# Fitting a minibinder to an EthD domain-containing protein

The binder covers a surface formed by two helical stretches and neighbouring strand residues of an EthD domain-containing protein from Actinomycetes. Leucine, valine and alanine side chains make a nonpolar patch there, bordered by charged and polar groups. All structures and binding outcomes here are computed predictions, not measurements.

Target sequence: MHDLYVLYNQPQDRESFDRHYTSKHIPLVRQLPLLQDFTWGKVAADAPDAHYLVARLTYASKADADNSLASVAGRASVQDLENFAQAGATVLNVPRERQE

Starting binder: SRLSDREADRIAARLAGIVREGFAEELKQGKFDPNAGAGGKFFRSPADFMAFFLRVSLSDLSPEDRQAVLDRIADRLSDVLSPEDLAAIRRIQ

This is the structural model for those sequences.
Amino acid sequence: MHDLYVLYNQPQDRESFDRHYTSKHIPLVRQLPLLQDFTWGKVAADAPDAHYLVARLTYASKADADNSLASVAGRASVQDLENFAQAGATVLNVPRERQE
Amino acid sequence: SRLSDREADRIAARLAGIVREGFAEELKQGKFDPNAGAGGKFFRSPADFMAFFLRVSLSDLSPEDRQAVLDRIADRLSDVLSPEDLAAIRRIQ
Repeated sequence: MHDLYVLYNQPQDRESFDRHYTSKHIPLVRQLPLLQDFTWGKVAADAPDAHYLVARLTYASKADADNSLASVAGRASVQDLENFAQAGATVLNVPRERQE
Repeated sequence: SRLSDREADRIAARLAGIVREGFAEELKQGKFDPNAGAGGKFFRSPADFMAFFLRVSLSDLSPEDRQAVLDRIADRLSDVLSPEDLAAIRRIQ
């Protein structure tokens, strides 16, 4: 299993961010090929330099995450970031470990 | 620890293959910005997304290992990209 984490910085306009994320961005992410799970949540800390929202995208492998991002739907999802994530976002590649 | 030559070649072969299949039209157009998406800036053209894709996909590597993989990707794409665009791939940060 391989996760992509997307860490969104604090937006200047939280209402605008939330509206676009829910109504426009989430539907684009749901079209990603090979995506096994998609969850997100607002960070409980409300500080100017804290992240605002964290998303986790789960794939069977790193290669599946790479192919998903390179797809037409992946391009659309990344291109949509300029519409709501102007404060920036960080993408992390996380090979998942588990307790046996 | 540093990637072996064999590991760097395997990663480069896989990513170059994805680029050929997923970005065929962008490869024909060329003229991408190797820094596209860096520092919060977004894309000026569809070709800039290819540079962003490679930067994200290699973000789990050290700078030295990333450069070794990028050089191999550029070599594998030398049949479809101009010398200017190949040099731009080698400069992706």

The binder's first helix forms salt bridges from Arg14 to target Asp66 and from Glu26 to target Arg75. Its second helix lays Phe49, Phe52, Phe53 and Val56 across the patch around target Leu69 and Val78, while a loop contributes Phe42 and Phe43.

Every replacement is in the binder. Each variant is compared with the parent sequence, meaning the best design so far, and only improvements are carried forward.

## Leu15Phe, Phe42Tyr, Phe49Asp and Phe53His

Problem: Should I expect these four replacements to leave binding intact, or change it?

Solution: Change it, much for the worse in the prediction. Phe49 rests against target Leu69, Arg75 and Val78, whereas Asp49 reaches only Gln79. His53 gives up target Asp66 and Ala70 but meets Arg75 and Val78, and Tyr42 moves toward target Ala89. Polar groups on the nonpolar patch are a likely cost, though no replacement is isolated.

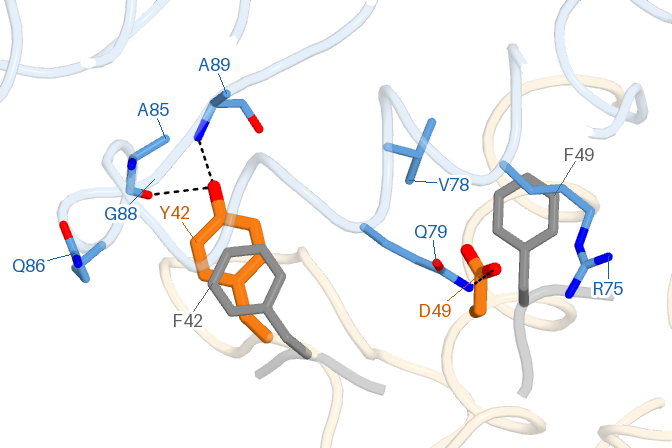
Phe42Tyr and Phe49Asp near target Val78, Gln79 and Ala89, with old side chains gray, new ones orange and target residues blue. Dashes in these pictures mark polar contacts in a single prediction; the text counts only contacts that most of the models share.

## Ser59Thr

Problem: Is the binder worse than the parent sequence after Ser59Thr?

Solution: No, it is predicted to bind about the same. Both side chains carry a hydroxyl, and both residues hydrogen-bond to target Asn93.

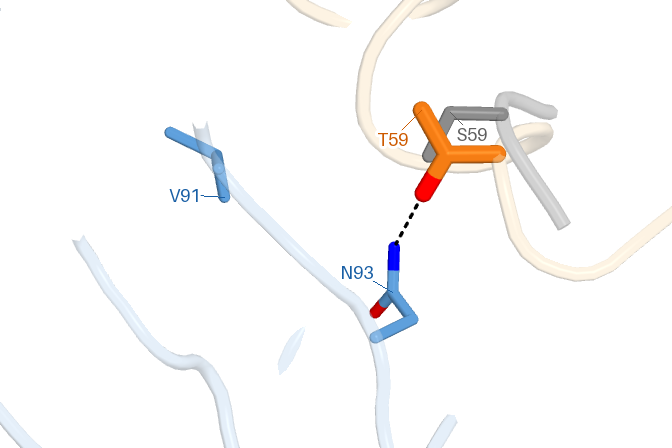
Ser59Thr beside target Val91 and Asn93.

## Ile18Leu

Problem: Does Ile18Leu make a better binder?

Solution: No, predicted binding is essentially unchanged. Leucine, similarly sized and nonpolar, keeps the contact with target Asn67 and adds Asp66, while binder Phe49 and Val56 lose touch with target Leu69. The gains and losses may cancel.

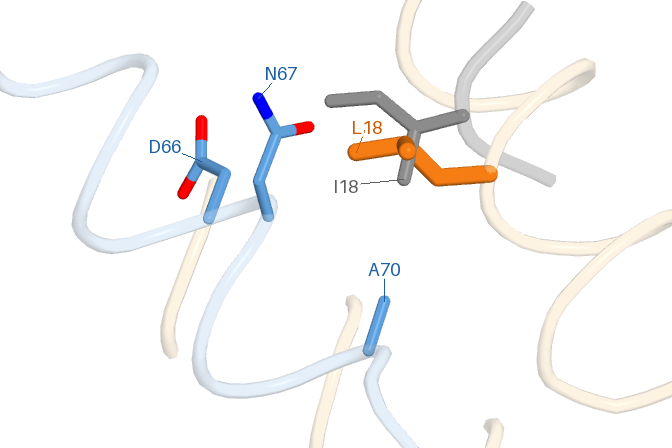
Ile18Leu beside target Asp66, Asn67 and Ala70.

## Leu15Ile, Phe23Leu, Phe49Tyr and Ser57Asp

Problem: Should I expect this set to preserve binding, or change it?

Solution: Change it, with far worse predicted binding. The variant has no reliable placement, so its contacts are unknown. In the parent sequence, Phe23 and Phe49 lie against target Arg75, and Ser57 hydrogen-bonds to target Asp66. Repulsion between Asp57 and that aspartate is one possible cause.

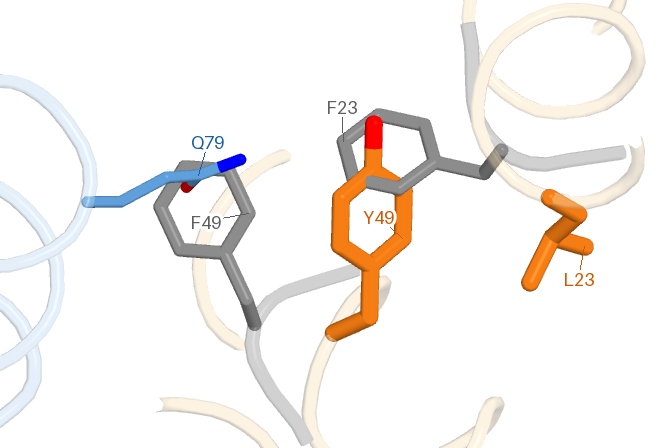
Phe49Tyr and Phe23Leu with target Gln79, the old binder laid onto the new pose.

## Phe43Leu

Problem: Does Phe43Leu leave the binder worse than the parent sequence?

Solution: No, modelled binding is about the same. The ring covers target Val78 and Gln79, while leucine only grazes Val78, suggesting that this loop position does not need an aromatic group.

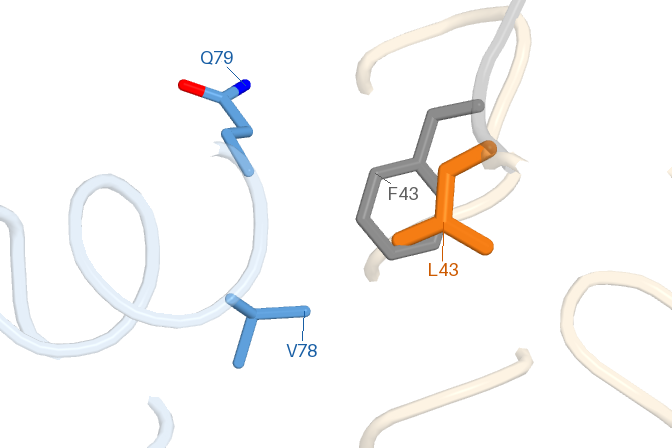
Phe43Leu beside target Val78 and Gln79.

## Ile18Arg

Problem: Does Ile18Arg improve the binder?

Solution: No, it is predicted to be far worse. Packing against target Asn67 becomes a hydrogen bond, and binder Arg14 leaves target Ala63. A long, positive side chain one turn from Arg14 may disturb that neighbour, though the contacts hardly explain so large a drop.

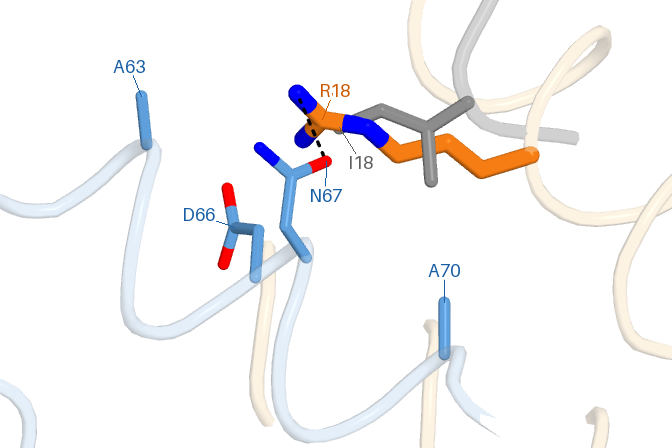
Ile18Arg among target Ala63, Asp66, Asn67 and Ala70.

## Leu15His, Ile18Gln, Phe49Trp and Ser57Arg

Problem: Should I expect binding to hold steady through these replacements, or change?

Solution: It changes, and is computed to be far worse. No dependable arrangement emerges. Larger side chains might crowd the places where Phe49 meets target Val78 and Ser57 meets target Asp66, but the four effects cannot be separated.

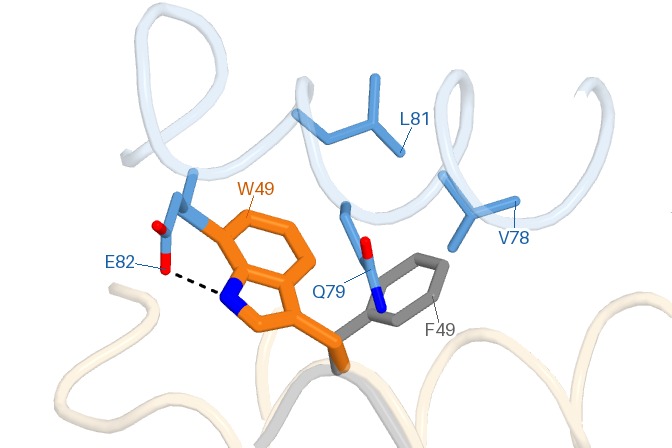
Phe49Trp with target Val78, Gln79, Leu81 and Glu82, the old binder laid onto the new pose.

## Leu15Asn

Problem: Is the binder worse than the parent sequence after Leu15Asn?

Solution: Yes, it is predicted to bind worse. Leucine only brushes target Asp66, and asparagine makes no lasting target contact. So small an interface change suggests that leucine may instead support the binder's own nonpolar packing.

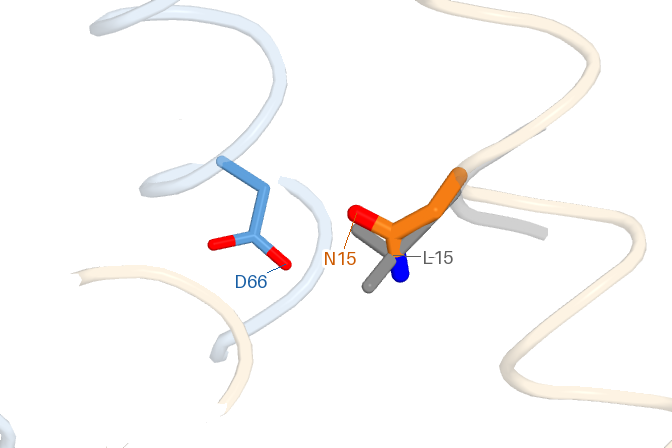
Leu15Asn near target Asp66.

## Arg14Asn, Leu15Ala, Ile18Ser and Phe49Arg

Problem: Do these replacements make a better binder?

Solution: No, a far worse one in the prediction. Asn14 loses the salt bridge to target Asp66, and Ser18 leaves target Asn67 and just skims Ala70. Arg49 meets target Gln79 instead of Leu69, Arg75 and Val78. Losses on both binder helices probably add up.

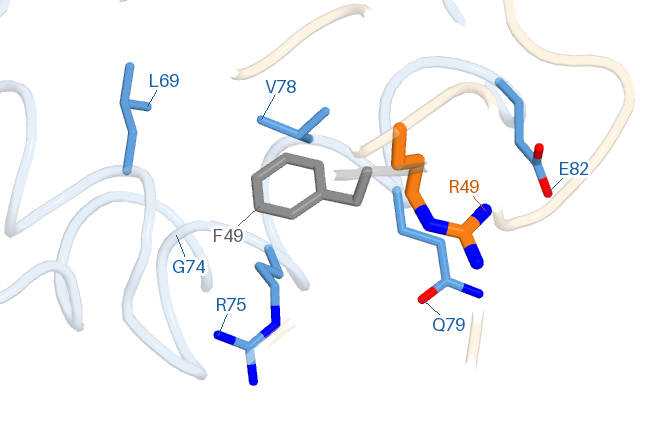
Phe49Arg with target Leu69, Arg75, Val78 and Gln79.

## Ile18Thr

Problem: Should I expect Ile18Thr to leave binding intact, or change it?

Solution: Change it, for the better in the prediction. Threonine hydrogen-bonds to target Asn67 where isoleucine only packs, and binder Leu15 settles against target Asp66. Arg18 also bonds to Asn67, so threonine's compact shape probably matters alongside its hydroxyl. Thr18 enters the parent sequence.

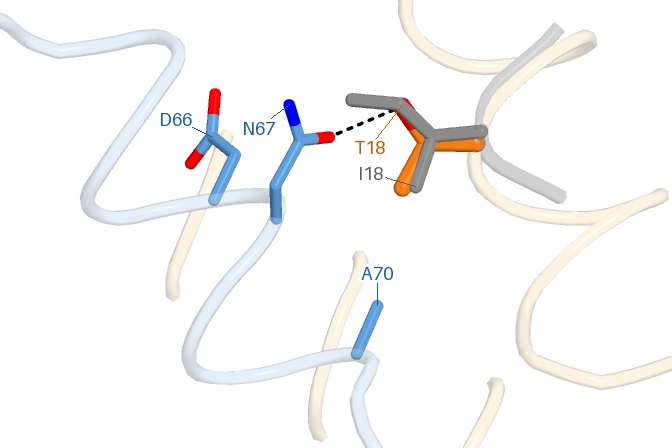
Ile18Thr beside target Asp66, Asn67 and Ala70.

## Arg44Lys

Problem: Is the binder worse than the new parent sequence after Arg44Lys?

Solution: No, expected binding is about the same. The positive charge remains, and neither loop residue holds a steady contact with the target.

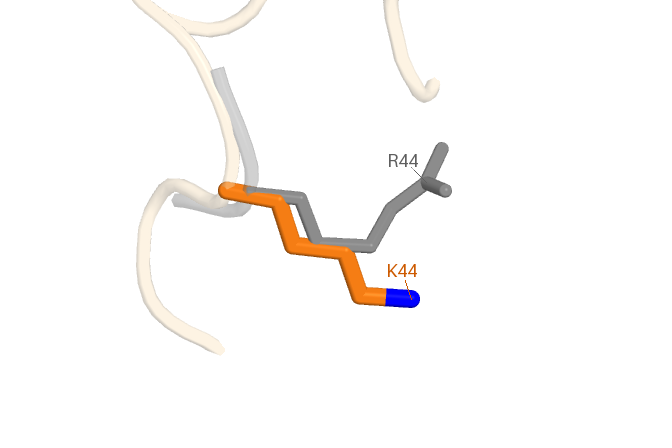
Arg44Lys, with no target residue close enough to draw.

## Ser57Trp

Problem: Does Ser57Trp make a better binder?

Solution: No, it is modelled as a worse one. Tryptophan keeps the backbone hydrogen bond to target Lys62 and lies against Asp66 and Ala70, but serine's side-chain bonds to Lys62 and Asp66 disappear. Binder Arg14 and Leu15 also lose packing, so the ring may be too bulky for this charged edge.

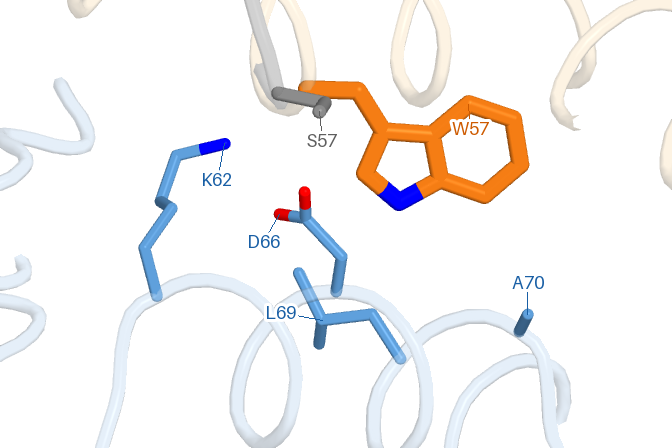
Ser57Trp among target Lys62, Asp66, Leu69 and Ala70.

## Gly22Asn

Problem: Should I expect Gly22Asn to preserve binding, or change it?

Solution: Change it, with better predicted binding. The backbone hydrogen bond to target Arg75 remains, and the new side chain reaches target Ala70, plausibly filling space that glycine leaves empty. Binder Phe49 also trades target Gln79 for Leu69. Asn22 joins Thr18 in the parent sequence.

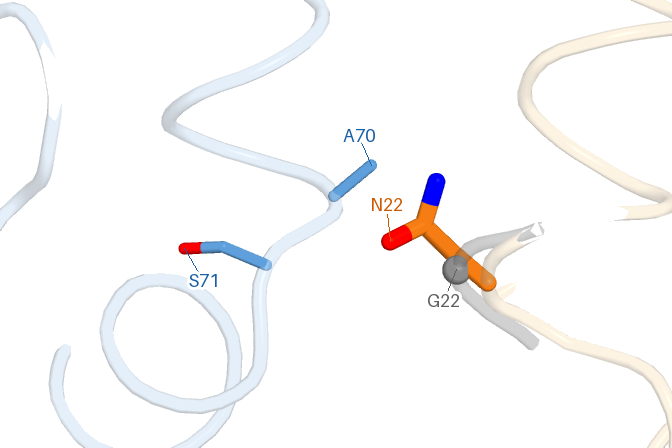
Gly22Asn beside target Ala70 and Ser71.

## Arg14Glu, Asn22His, Phe49Met and Phe53Lys

Problem: Is this variant a worse binder than the parent sequence?

Solution: Yes, it is predicted to bind far worse, and its position is too uncertain to read contacts. Glu14 could repel target Asp66, which Arg14 attracts, and Lys53 would bring charge where phenylalanine covers target Leu69 and Ala70.

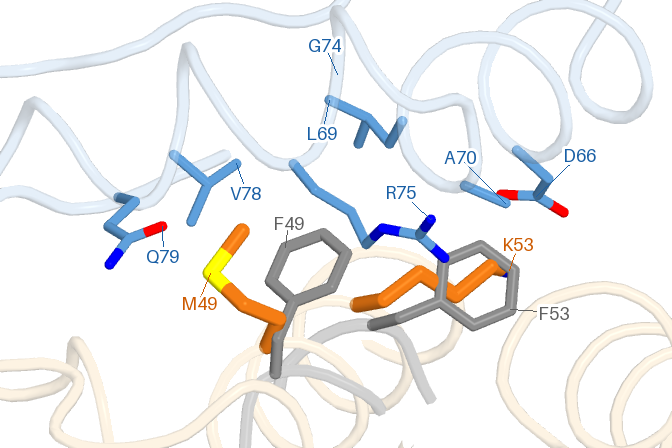
Phe49Met and Phe53Lys with target Asp66, Leu69, Ala70 and Val78.

## Arg14Asp, Phe49Trp, Phe53Pro and Asp60Tyr

Problem: Does this combination improve the binder?

Solution: No, computed binding is far worse. The binder shifts, and the salt bridges to target Asp66 and Arg75 both vanish. Trp49 retains only target Arg75, while Tyr60 leans on target Lys62. Pro53 still touches target Leu69 and Ala70, but proline may distort the second helix.

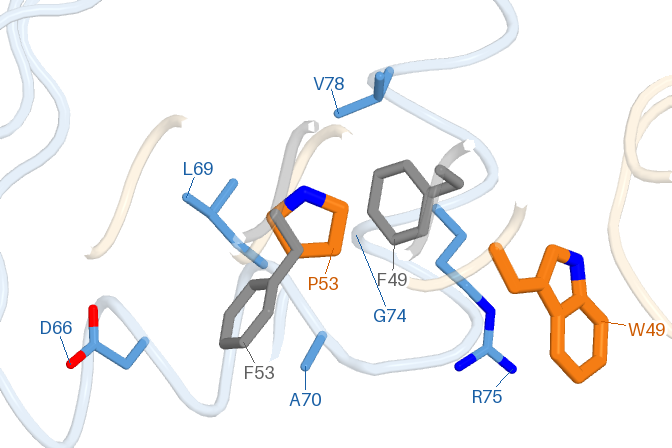
Phe53Pro and Phe49Trp near target Leu69, Ala70, Arg75 and Val78.

## Leu15Val, Asn22Tyr, Phe52Ile and Phe53Tyr

Problem: Should I expect these replacements to leave binding intact, or alter it?

Solution: Alter it, much for the worse in the prediction. The variant finds no trustworthy placement. In the parent sequence, Phe52 covers target Val78, and Asn22 and Phe53 share target Ala70. Two tyrosines might crowd that spot, though the cause remains open.

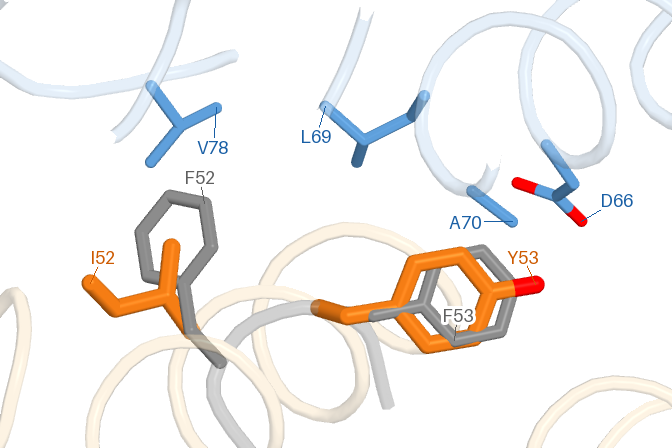
Phe53Tyr and Phe52Ile with target Asp66, Leu69, Ala70 and Val78.

## Thr18Ile, Phe43Pro, Arg44Lys and Met50Leu

Problem: Is the binder worse than the parent sequence after these replacements?

Solution: No, it is predicted to bind better. Ile18 exchanges the hydrogen bond to target Asn67 for packing against Asp66 and Asn67. Pro43 keeps target Val78 but loses Gln79, Lys44 grazes target Glu82, and position 50 still has no stable target contact. Binder Phe42 trades target Glu82 for Gly88.

Proline may stiffen the loop favorably, but the contacts do not settle the cause, especially since threonine outperforms isoleucine at position 18 when tested alone. All four replacements are carried forward.

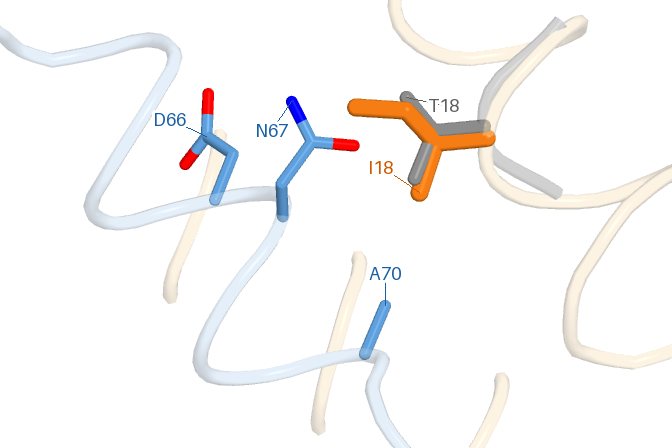
Thr18Ile beside target Asp66, Asn67 and Ala70.

## Gly22Asn, Phe43Pro, Arg44Lys and Met50Leu together

This last variant is the best overall, with a confidently modelled interface and far better predicted binding than the start. Position 18 is isoleucine again, leaving four net replacements.

Final binder: SRLSDREADRIAARLAGIVRENFAEELKQGKFDPNAGAGGKFPKSPADFLAFFLRVSLSDLSPEDRQAVLDRIADRLSDVLSPEDLAAIRRIQ

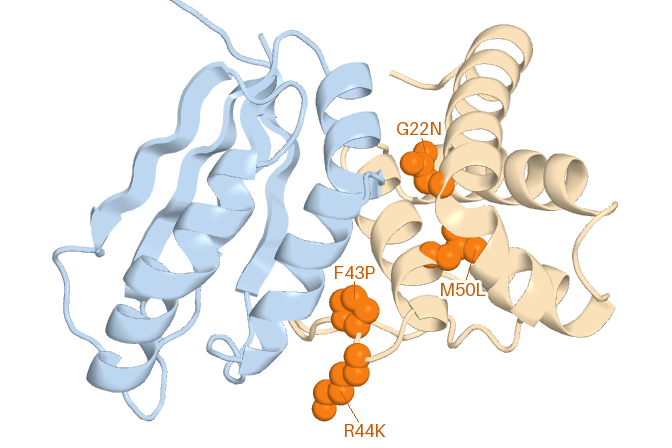
The whole final complex, target pale blue and binder pale orange, with side chains that differ from the start as orange spheres.

## What this target wants from a binder

The predictions favor a nonpolar centre, with binder Phe23, Phe49, Phe52, Phe53 and Val56 covering target Leu69, Ala70, Val78 and Val91, and binder Phe42 reaching target Leu81 and Ala85. Every variant that replaces Phe49 or Phe53 fares far worse, although each carries other replacements too.

Around that centre, the favored design pairs binder Arg14 with target Asp66 and binder Glu26 with target Arg75. Backbone hydrogen bonds link binder Gly40, Val56 and Ser57 to target Ala89, Asn93 and Lys62, respectively. In the binder, the predictions support leucine at 15, a modestly sized uncharged residue at 18, asparagine over glycine at 22, serine at 57 and a small hydroxyl side chain at 59. Loop positions 43 and 44 allow some variety.

The predictions argue against arginine at 18, asparagine at 15 and tryptophan at 57. Less directly, they also warn against removing the positive charge at 14 or putting charged groups in place of the central phenylalanines.